Changing a nanobody against a DeoR-type regulator, one round at a time

The target is a putative DeoR-type transcriptional regulator from Pseudomonadota.

Target sequence: MLASQRKQQILQILTEEKQVMSGELSQRFNVSEDSIRRDLRELAAEGKLQRVHGGALPVSAAIAPIETRKACRSPPSRRSPAPPPP

Starting nanobody, the binder: DVQLVESGGGLVQPGGSLRLSCAASESISSLAFLAWYRQGPGEQRELVAVIFIGDFTNYADSVKGRFTISRDNAKNMVYLLMSNLRPEDTAVYYCNRRSYSPWGQGTQVTVSS

Every structure here is computed, and every effect comes from comparing a structure prediction model's interface scores for one design against another; nothing was measured. Residue numbers simply count along each chain as shown.

1. We begin with the starting nanobody as the current lead, and round one makes three substitutions: L31M in CDR1, with F52Y and F56N in CDR2. Together they are predicted to destabilize the complex strongly, so the lead stays as it was. In the lead, L31 only grazes the target's E16. F52 does much more, lying against the target's M1, Q9, R28 and F29, while F56 covers M1 and Q5. With the changes in place, the model no longer settles on a placement it trusts, so the new contacts can't be read. One possible reason is that F56N gives up a large aromatic surface beside M1, but three changes came together and none can be singled out.

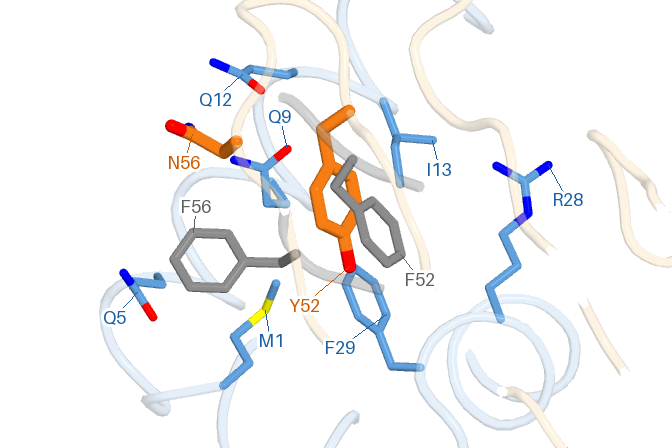
Close-up of F52Y and F56N, with the old side chains gray, the new ones orange, and the target's M1, Q5, Q9, Q12, I13, R28 and F29 blue. Here and below, any dashes link polar atoms that lie close in one sampled model; a bond that most other predictions lack is treated as absent in the text.

2. Round two goes back to that same lead and brings in F33D in CDR1, F56Y in CDR2 and S99K in CDR3. The trio underperforms in silico, and the lead holds. Before the change, F33 rests on the target's I13 and R28, F56 covers M1 and Q5, and S99 hydrogen-bonds to the target's E17 through both its backbone and its side chain. Afterward the binding position is uncertain. Aspartate puts a charge where an aromatic ring had met the greasy I13, which may be costly. Lysine near E17 looks reasonable on charge alone, yet the set as a whole still loses.

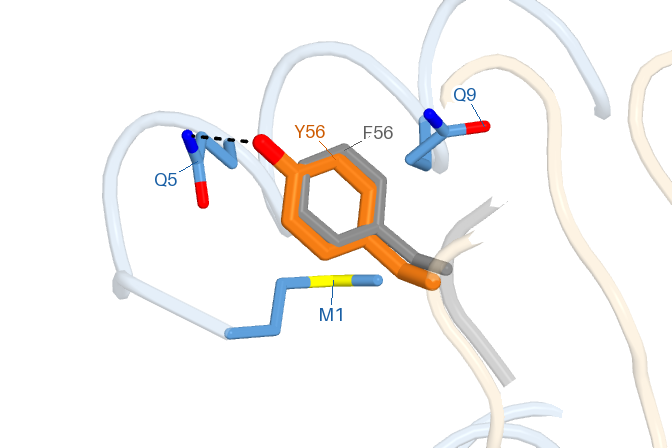
Close-up of F56Y, with the target's M1, Q5 and Q9.

3. Now a single substitution, F52W in CDR2. It is predicted to diminish binding by a large margin, and the lead keeps its phenylalanine. F52 sits among the target's M1, Q9, R28 and F29, a mostly greasy patch with an arginine at its side. Tryptophan is aromatic too, but the model finds no dependable pose for it. Since aromatic character is kept, the extra size is a plausible culprit: the space that holds phenylalanine may not hold the larger ring system.

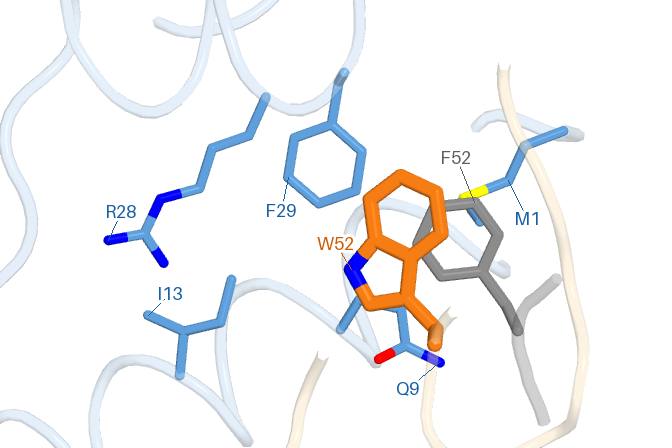
Close-up of F52W, with the target's M1, Q9, I13, R28 and F29.

4. Round four combines F33M in CDR1, I53R in CDR2 and R98S in CDR3. This one outperforms in silico, and all three substitutions carry forward into a new lead. M33 keeps the old contacts with the target's I13 and R28, so a flexible greasy side chain can stand in for the ring. Position 53 still hydrogen-bonds to the target's Q9 through its backbone, which doesn't depend on the new arginine side chain. At 98, arginine had only brushed the target's E16 and E17, whereas serine now rests on E17. S99 loses its backbone hydrogen bond to E17. These contacts don't clearly explain the gain, and giving up a positive charge near two glutamates is not an obvious benefit. The credit stays with the set.

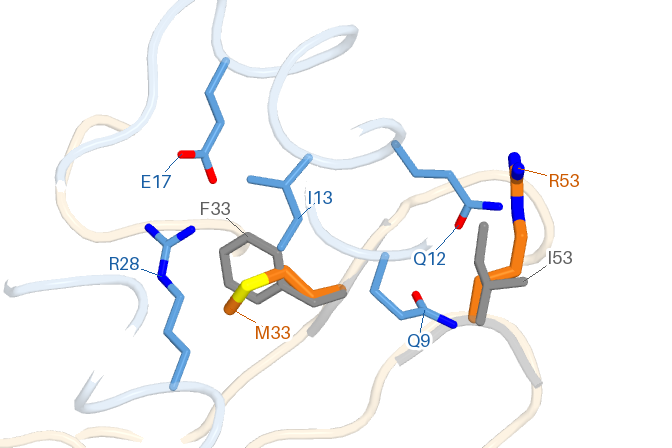
Close-up of F33M and I53R, with the target's Q9, Q12, I13, E17 and R28.

5. Next comes Y100G, alone, in CDR3. It is predicted to destabilize the complex, so the current lead keeps its tyrosine. In that lead, Y100 lies against the target's E17 and E24 and hydrogen-bonds to E24. Glycine has no side chain to do either job, and position 100 loses its lasting contact with the target. The inference is direct: the tyrosine side chain is useful here, both for its surface and for its polar group.

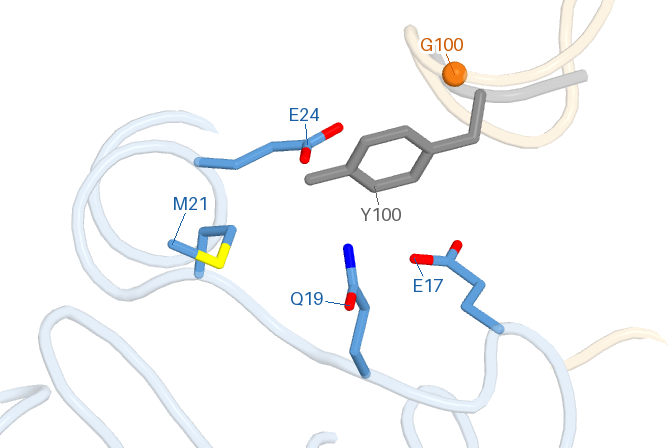
Close-up of Y100G, with the target's E17, Q19, M21 and E24.

6. Round six puts N58M in CDR2 together with S98L and Y100S in CDR3. The result is a large predicted loss, and the lead is unchanged. N58 had used its side chain to hydrogen-bond to the target's backbone at R28 and F29, while also touching F29. S98 rested on E17, and Y100 held E17 and E24. The model can't place the variant with confidence. Methionine can't replace the hydrogen bonds of asparagine, which may be part of the trouble, but the other two changes are in play as well.

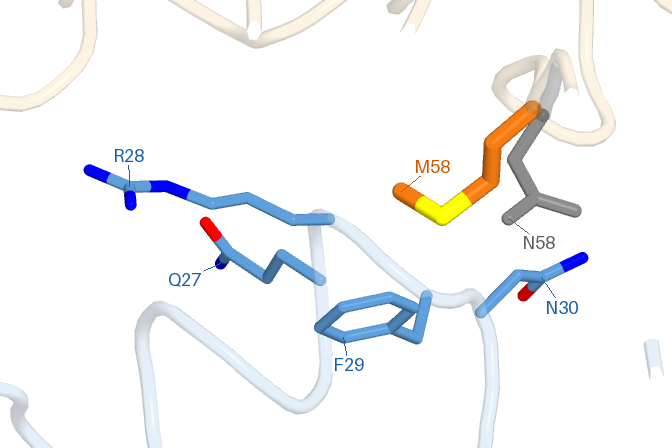
Close-up of N58M, the variant laid onto the earlier design's pose, with the target's Q27, R28, F29 and N30.

7. Here the substitutions are S30G and L31I in CDR1 and N58Y in CDR2. The combination is predicted to diminish binding severely, and none of it is kept. S30 and L31 only skim the target's E16, so little direct contact is at stake there. N58 is the busier residue, bonded to the backbone of R28 and F29. Tyrosine can hydrogen-bond too, but it is much larger, and crowding is one possible reason that no reliable pose emerges. The round doesn't separate that from the CDR1 changes.

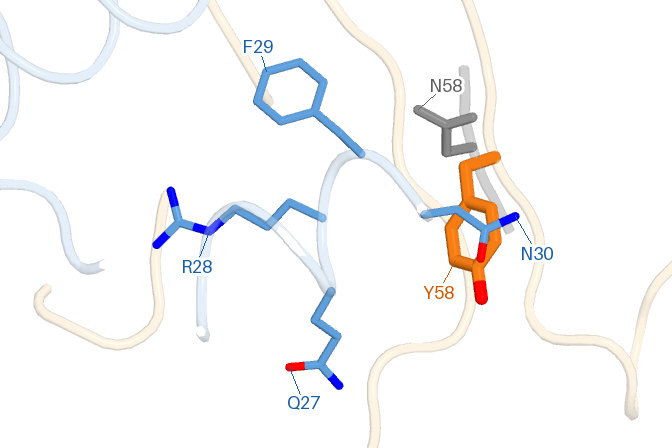
Close-up of N58Y, with the target's Q27, R28, F29 and N30.

8. Round eight tests R53I by itself, undoing one of the substitutions carried from round four. It underperforms in silico, so R53 stays. The backbone hydrogen bond to the target's Q9 disappears, and isoleucine makes only faint contact with Q9 and Q12. Elsewhere, F52 loses touch with I13, though S30 gains a backbone hydrogen bond to Q12 and N58 reaches N30. Those gains don't make up the difference. A greasy side chain facing two polar glutamines is a likely mismatch.

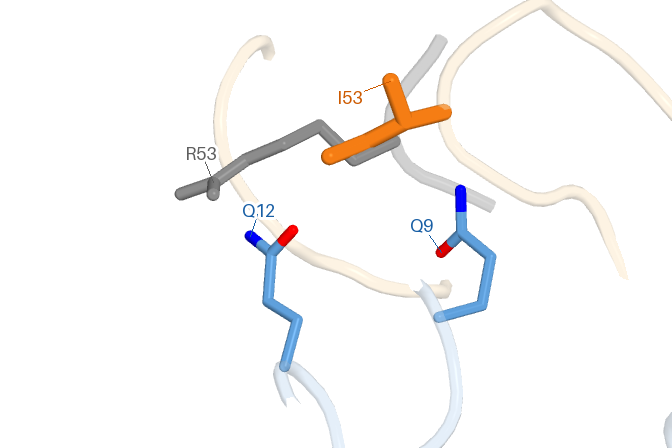
Close-up of R53I, with the target's Q9 and Q12.

9. Now three at once: S30G in CDR1, F52W in CDR2 and Y100I in CDR3. The set is predicted to destabilize the complex strongly, and the lead stands. F52 now touches the target's I13 as well as M1, Q9, R28 and F29, so more rests on it than at the start. Y100 still holds E17 and E24. The variant has no trustworthy pose. Tryptophan's size could again be a problem, and isoleucine can't make the tyrosine's hydrogen bond, but the round can't weigh one against the other.

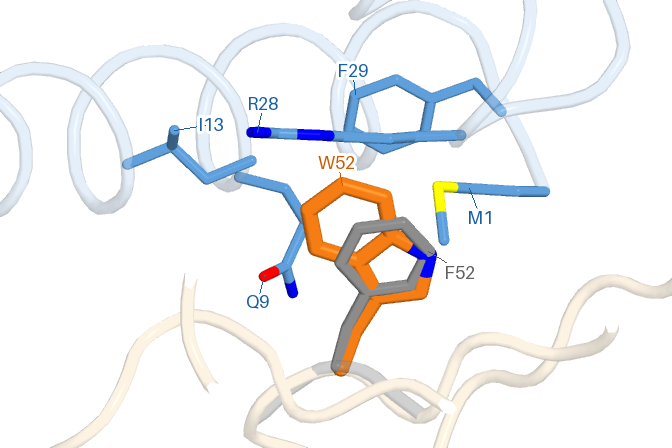
Close-up of F52W, the variant laid onto the earlier design's pose, with the target's M1, Q9, I13, R28 and F29.

10. Round ten takes F52M and Y59H in CDR2 with Y100L in CDR3. It brings another large predicted loss, with the lead unchanged. Methionine is greasy but not aromatic, and leucine at 100 has no polar group to offer E24. Y59 only grazes the target's N30, so its part is harder to judge. With the predicted placement unsettled, the cautious inference is that losing two aromatic side chains at once is costly.

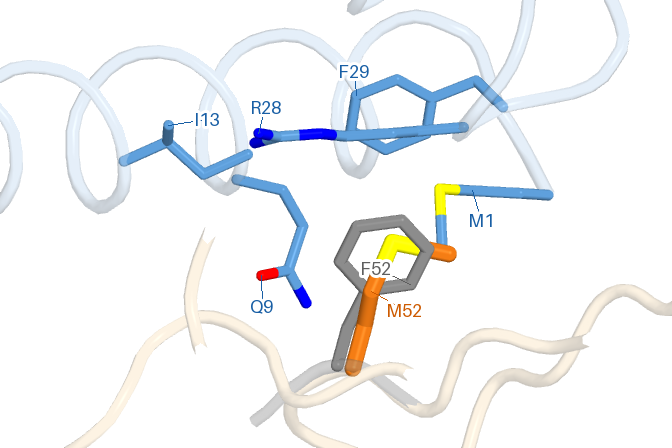
Close-up of F52M, with the target's M1, Q9, I13, R28 and F29.

11. Position 53 returns, this time as R53S alone. The prediction is essentially neutral, and the current lead keeps arginine. The backbone hydrogen bond to Q9 is replaced by hydrogen bonds from the serine side chain to the target's Q9 and Q12, and N58 also picks up contact with N30. A small polar side chain seems to suit these glutamines about as well as the arginine does.

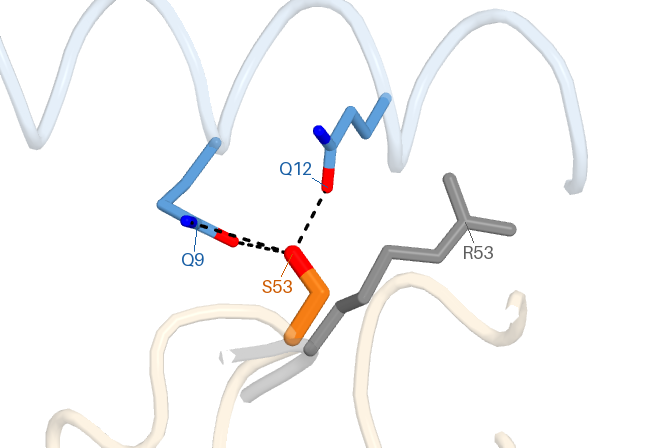
Close-up of R53S, with the target's Q9 and Q12.

12. This round joins L31P in CDR1 with R97Q and S98D in CDR3. It is predicted to diminish binding by a wide margin, and nothing carries forward. In the lead, R97 forms a salt bridge with the target's E16, and S98 sits on E17. Glutamine has no charge to pair with E16, while aspartate brings a negative charge up to an acidic patch. Both point toward weaker attraction, though proline at 31 may matter too, and the variant's pose isn't reliable.

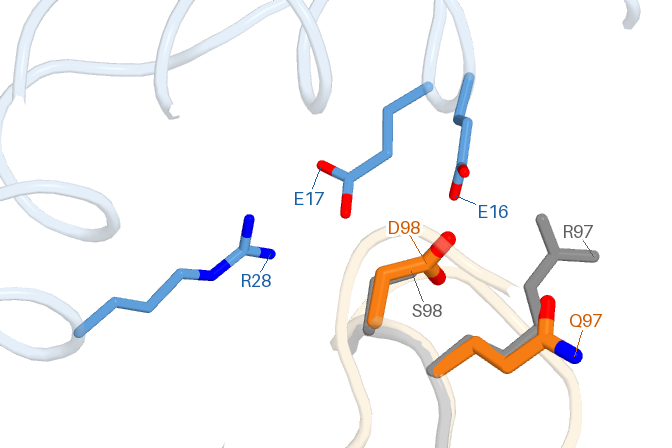
Close-up of S98D and R97Q, the variant laid onto the earlier design's pose, with the target's E16, E17 and R28.

13. Three CDR2 substitutions come together here: G54L, F56N and N58T. They are predicted to stabilize the complex, and all three join the lead. L54 lightly meets the target's Q5, where glycine had no lasting contact. N56 keeps M1 but gives up Q5. T58 still hydrogen-bonds to the backbone of R28 and touches F29, though the bond to F29's backbone is gone. F52 also loses I13, and R53 loses its backbone bond to Q9. On contacts alone this looks like a step back, so the gain is unexplained.

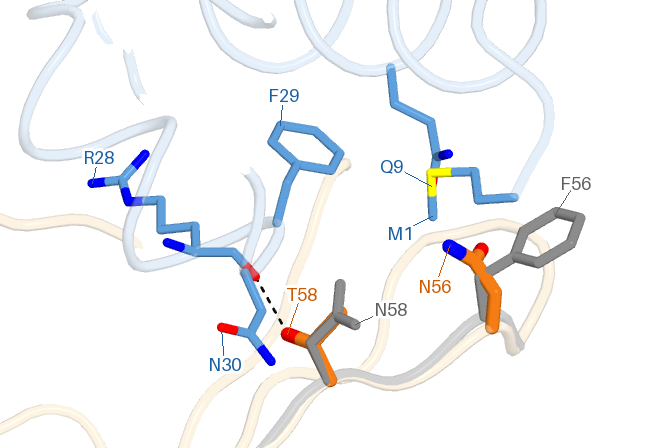
Close-up of N58T and F56N, the old binder laid onto the new pose, with the target's M1, Q9, R28, F29 and N30.

14. From that new lead, the round makes F52L and T58N in CDR2 and Y100P in CDR3. The trio underperforms in silico, and heavily, so the lead stays. F52 had been covering the target's Q9, R28 and F29, and Y100 had moved to rest on E17 and Q19, with a hydrogen bond to Q19. No dependable pose follows. Leucine and proline both give up aromatic surface, a plausible cost, while T58N merely restores an earlier residue.

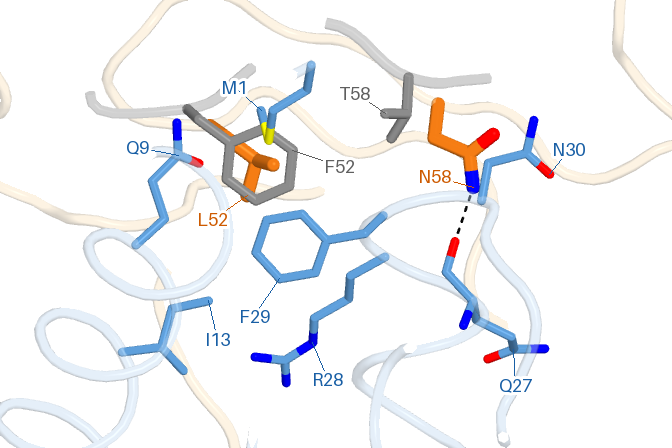
Close-up of F52L and T58N, with the target's M1, Q9, I13, Q27, R28, F29 and N30.

15. R97L in CDR3 is tested alone. The predicted loss is large, and arginine remains in the lead. The salt bridge to the target's E16 vanishes, and leucine only brushes E17. Y100 also loses its contact with E17. With a single change, the inference is cleaner: the positive charge facing E16 matters, and a greasy side chain can't replace it.

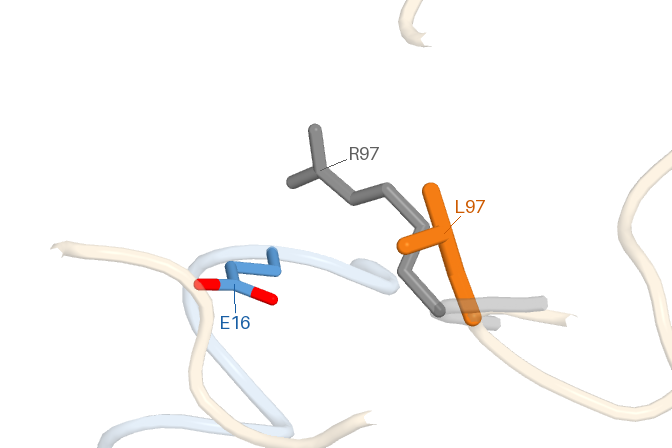
Close-up of R97L, with the target's E16.

16. Round sixteen combines V50S and Y59Q in CDR2 with S98H in CDR3. It is predicted to destabilize the complex strongly, and the lead holds. S50 hardly reaches the target's R28, where valine had sat firmly. Q59 gains a backbone hydrogen bond to N30, and H98 still rests on E17, but M33 loses I13. Serine's smaller, polar side chain may leave too little greasy surface at 50, though the changes aren't separated.

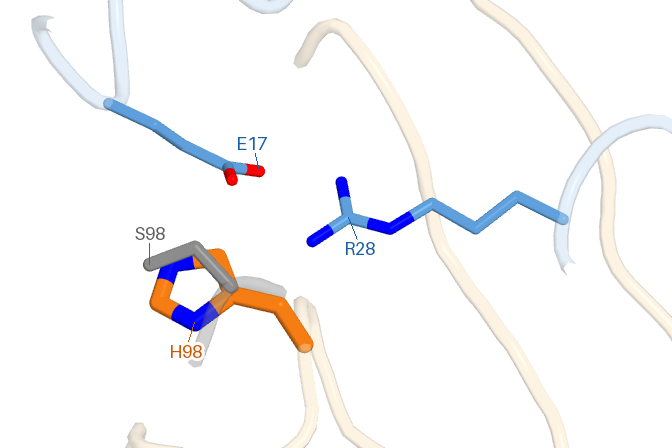
Close-up of S98H, with the target's E17 and R28.

17. L31M, last seen in round one's trio, now stands alone in CDR1. It is predicted to boost binding, and it becomes part of the lead. M31 touches E16 no more firmly than L31 did. The visible gains are in CDR2, where R53 now rests on the target's Q12 and L54 on Q9. Why a change at 31 should bring them isn't clear from the contacts.

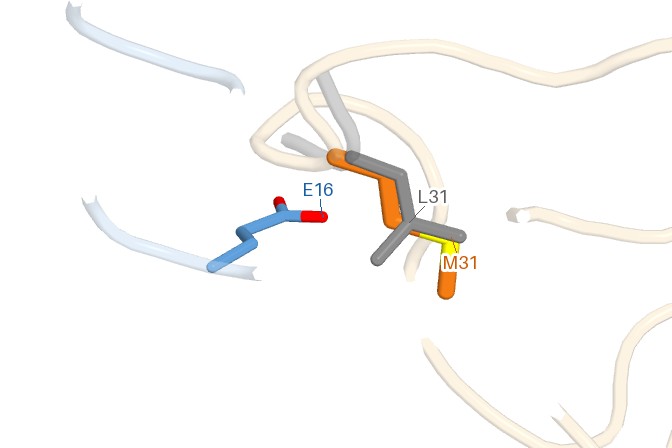
Close-up of L31M, with the target's E16.

That lead is the best design overall, with a large predicted gain over the start. It carries L31M, F33M, I53R, G54L, F56N, N58T and R98S.

Final design: DVQLVESGGGLVQPGGSLRLSCAASESISSMAMLAWYRQGPGEQRELVAVIFRLDNTTYADSVKGRFTISRDNAKNMVYLLMSNLRPEDTAVYYCNRSSYSPWGQGTQVTVSS

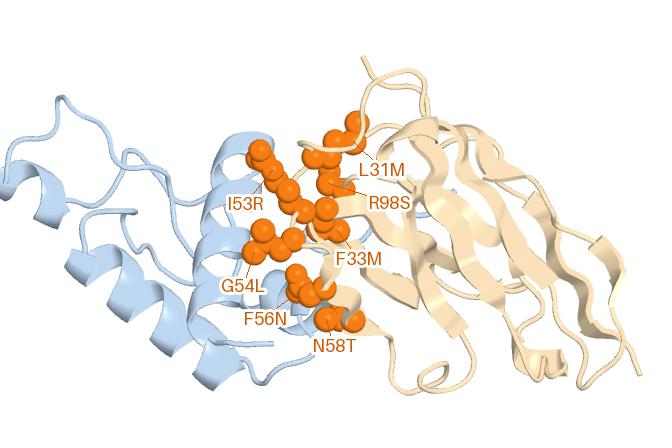
The whole final complex, target pale blue and binder pale orange, with the side chains that differ from the start as orange spheres.

So what does this target want from a binder? The predictions favor a greasy center with polar and charged edges. At 52, keep phenylalanine against the target's M1, Q9, I13, R28 and F29: tryptophan fails alone, and tyrosine, methionine and leucine each sit in sets that fail. At 33, methionine serves well against I13 and R28, while aspartate appears only in a losing set. Valine at 50 is worth keeping beside R28, with less certainty.

In CDR3, the clearest need is a positive charge at 97 to pair with the target's E16. Tyrosine at 100 is favored for its surface and its hydrogen bond, which reaches E24 in the final model; glycine is worse on its own. At 98, serine is in the lead, but its own share is untested.

At 53, choose a polar side chain for Q9 and Q12: arginine and serine come out alike, and isoleucine is worse. At 58, a small side chain that can hydrogen-bond to R28's backbone looks sensible, and threonine and asparagine both manage it. Methionine at 31 helps in the later lead, for reasons still open. Leucine at 54 and asparagine at 56 arrived with threonine at 58, so treat them as a tested set, not as three separate rules.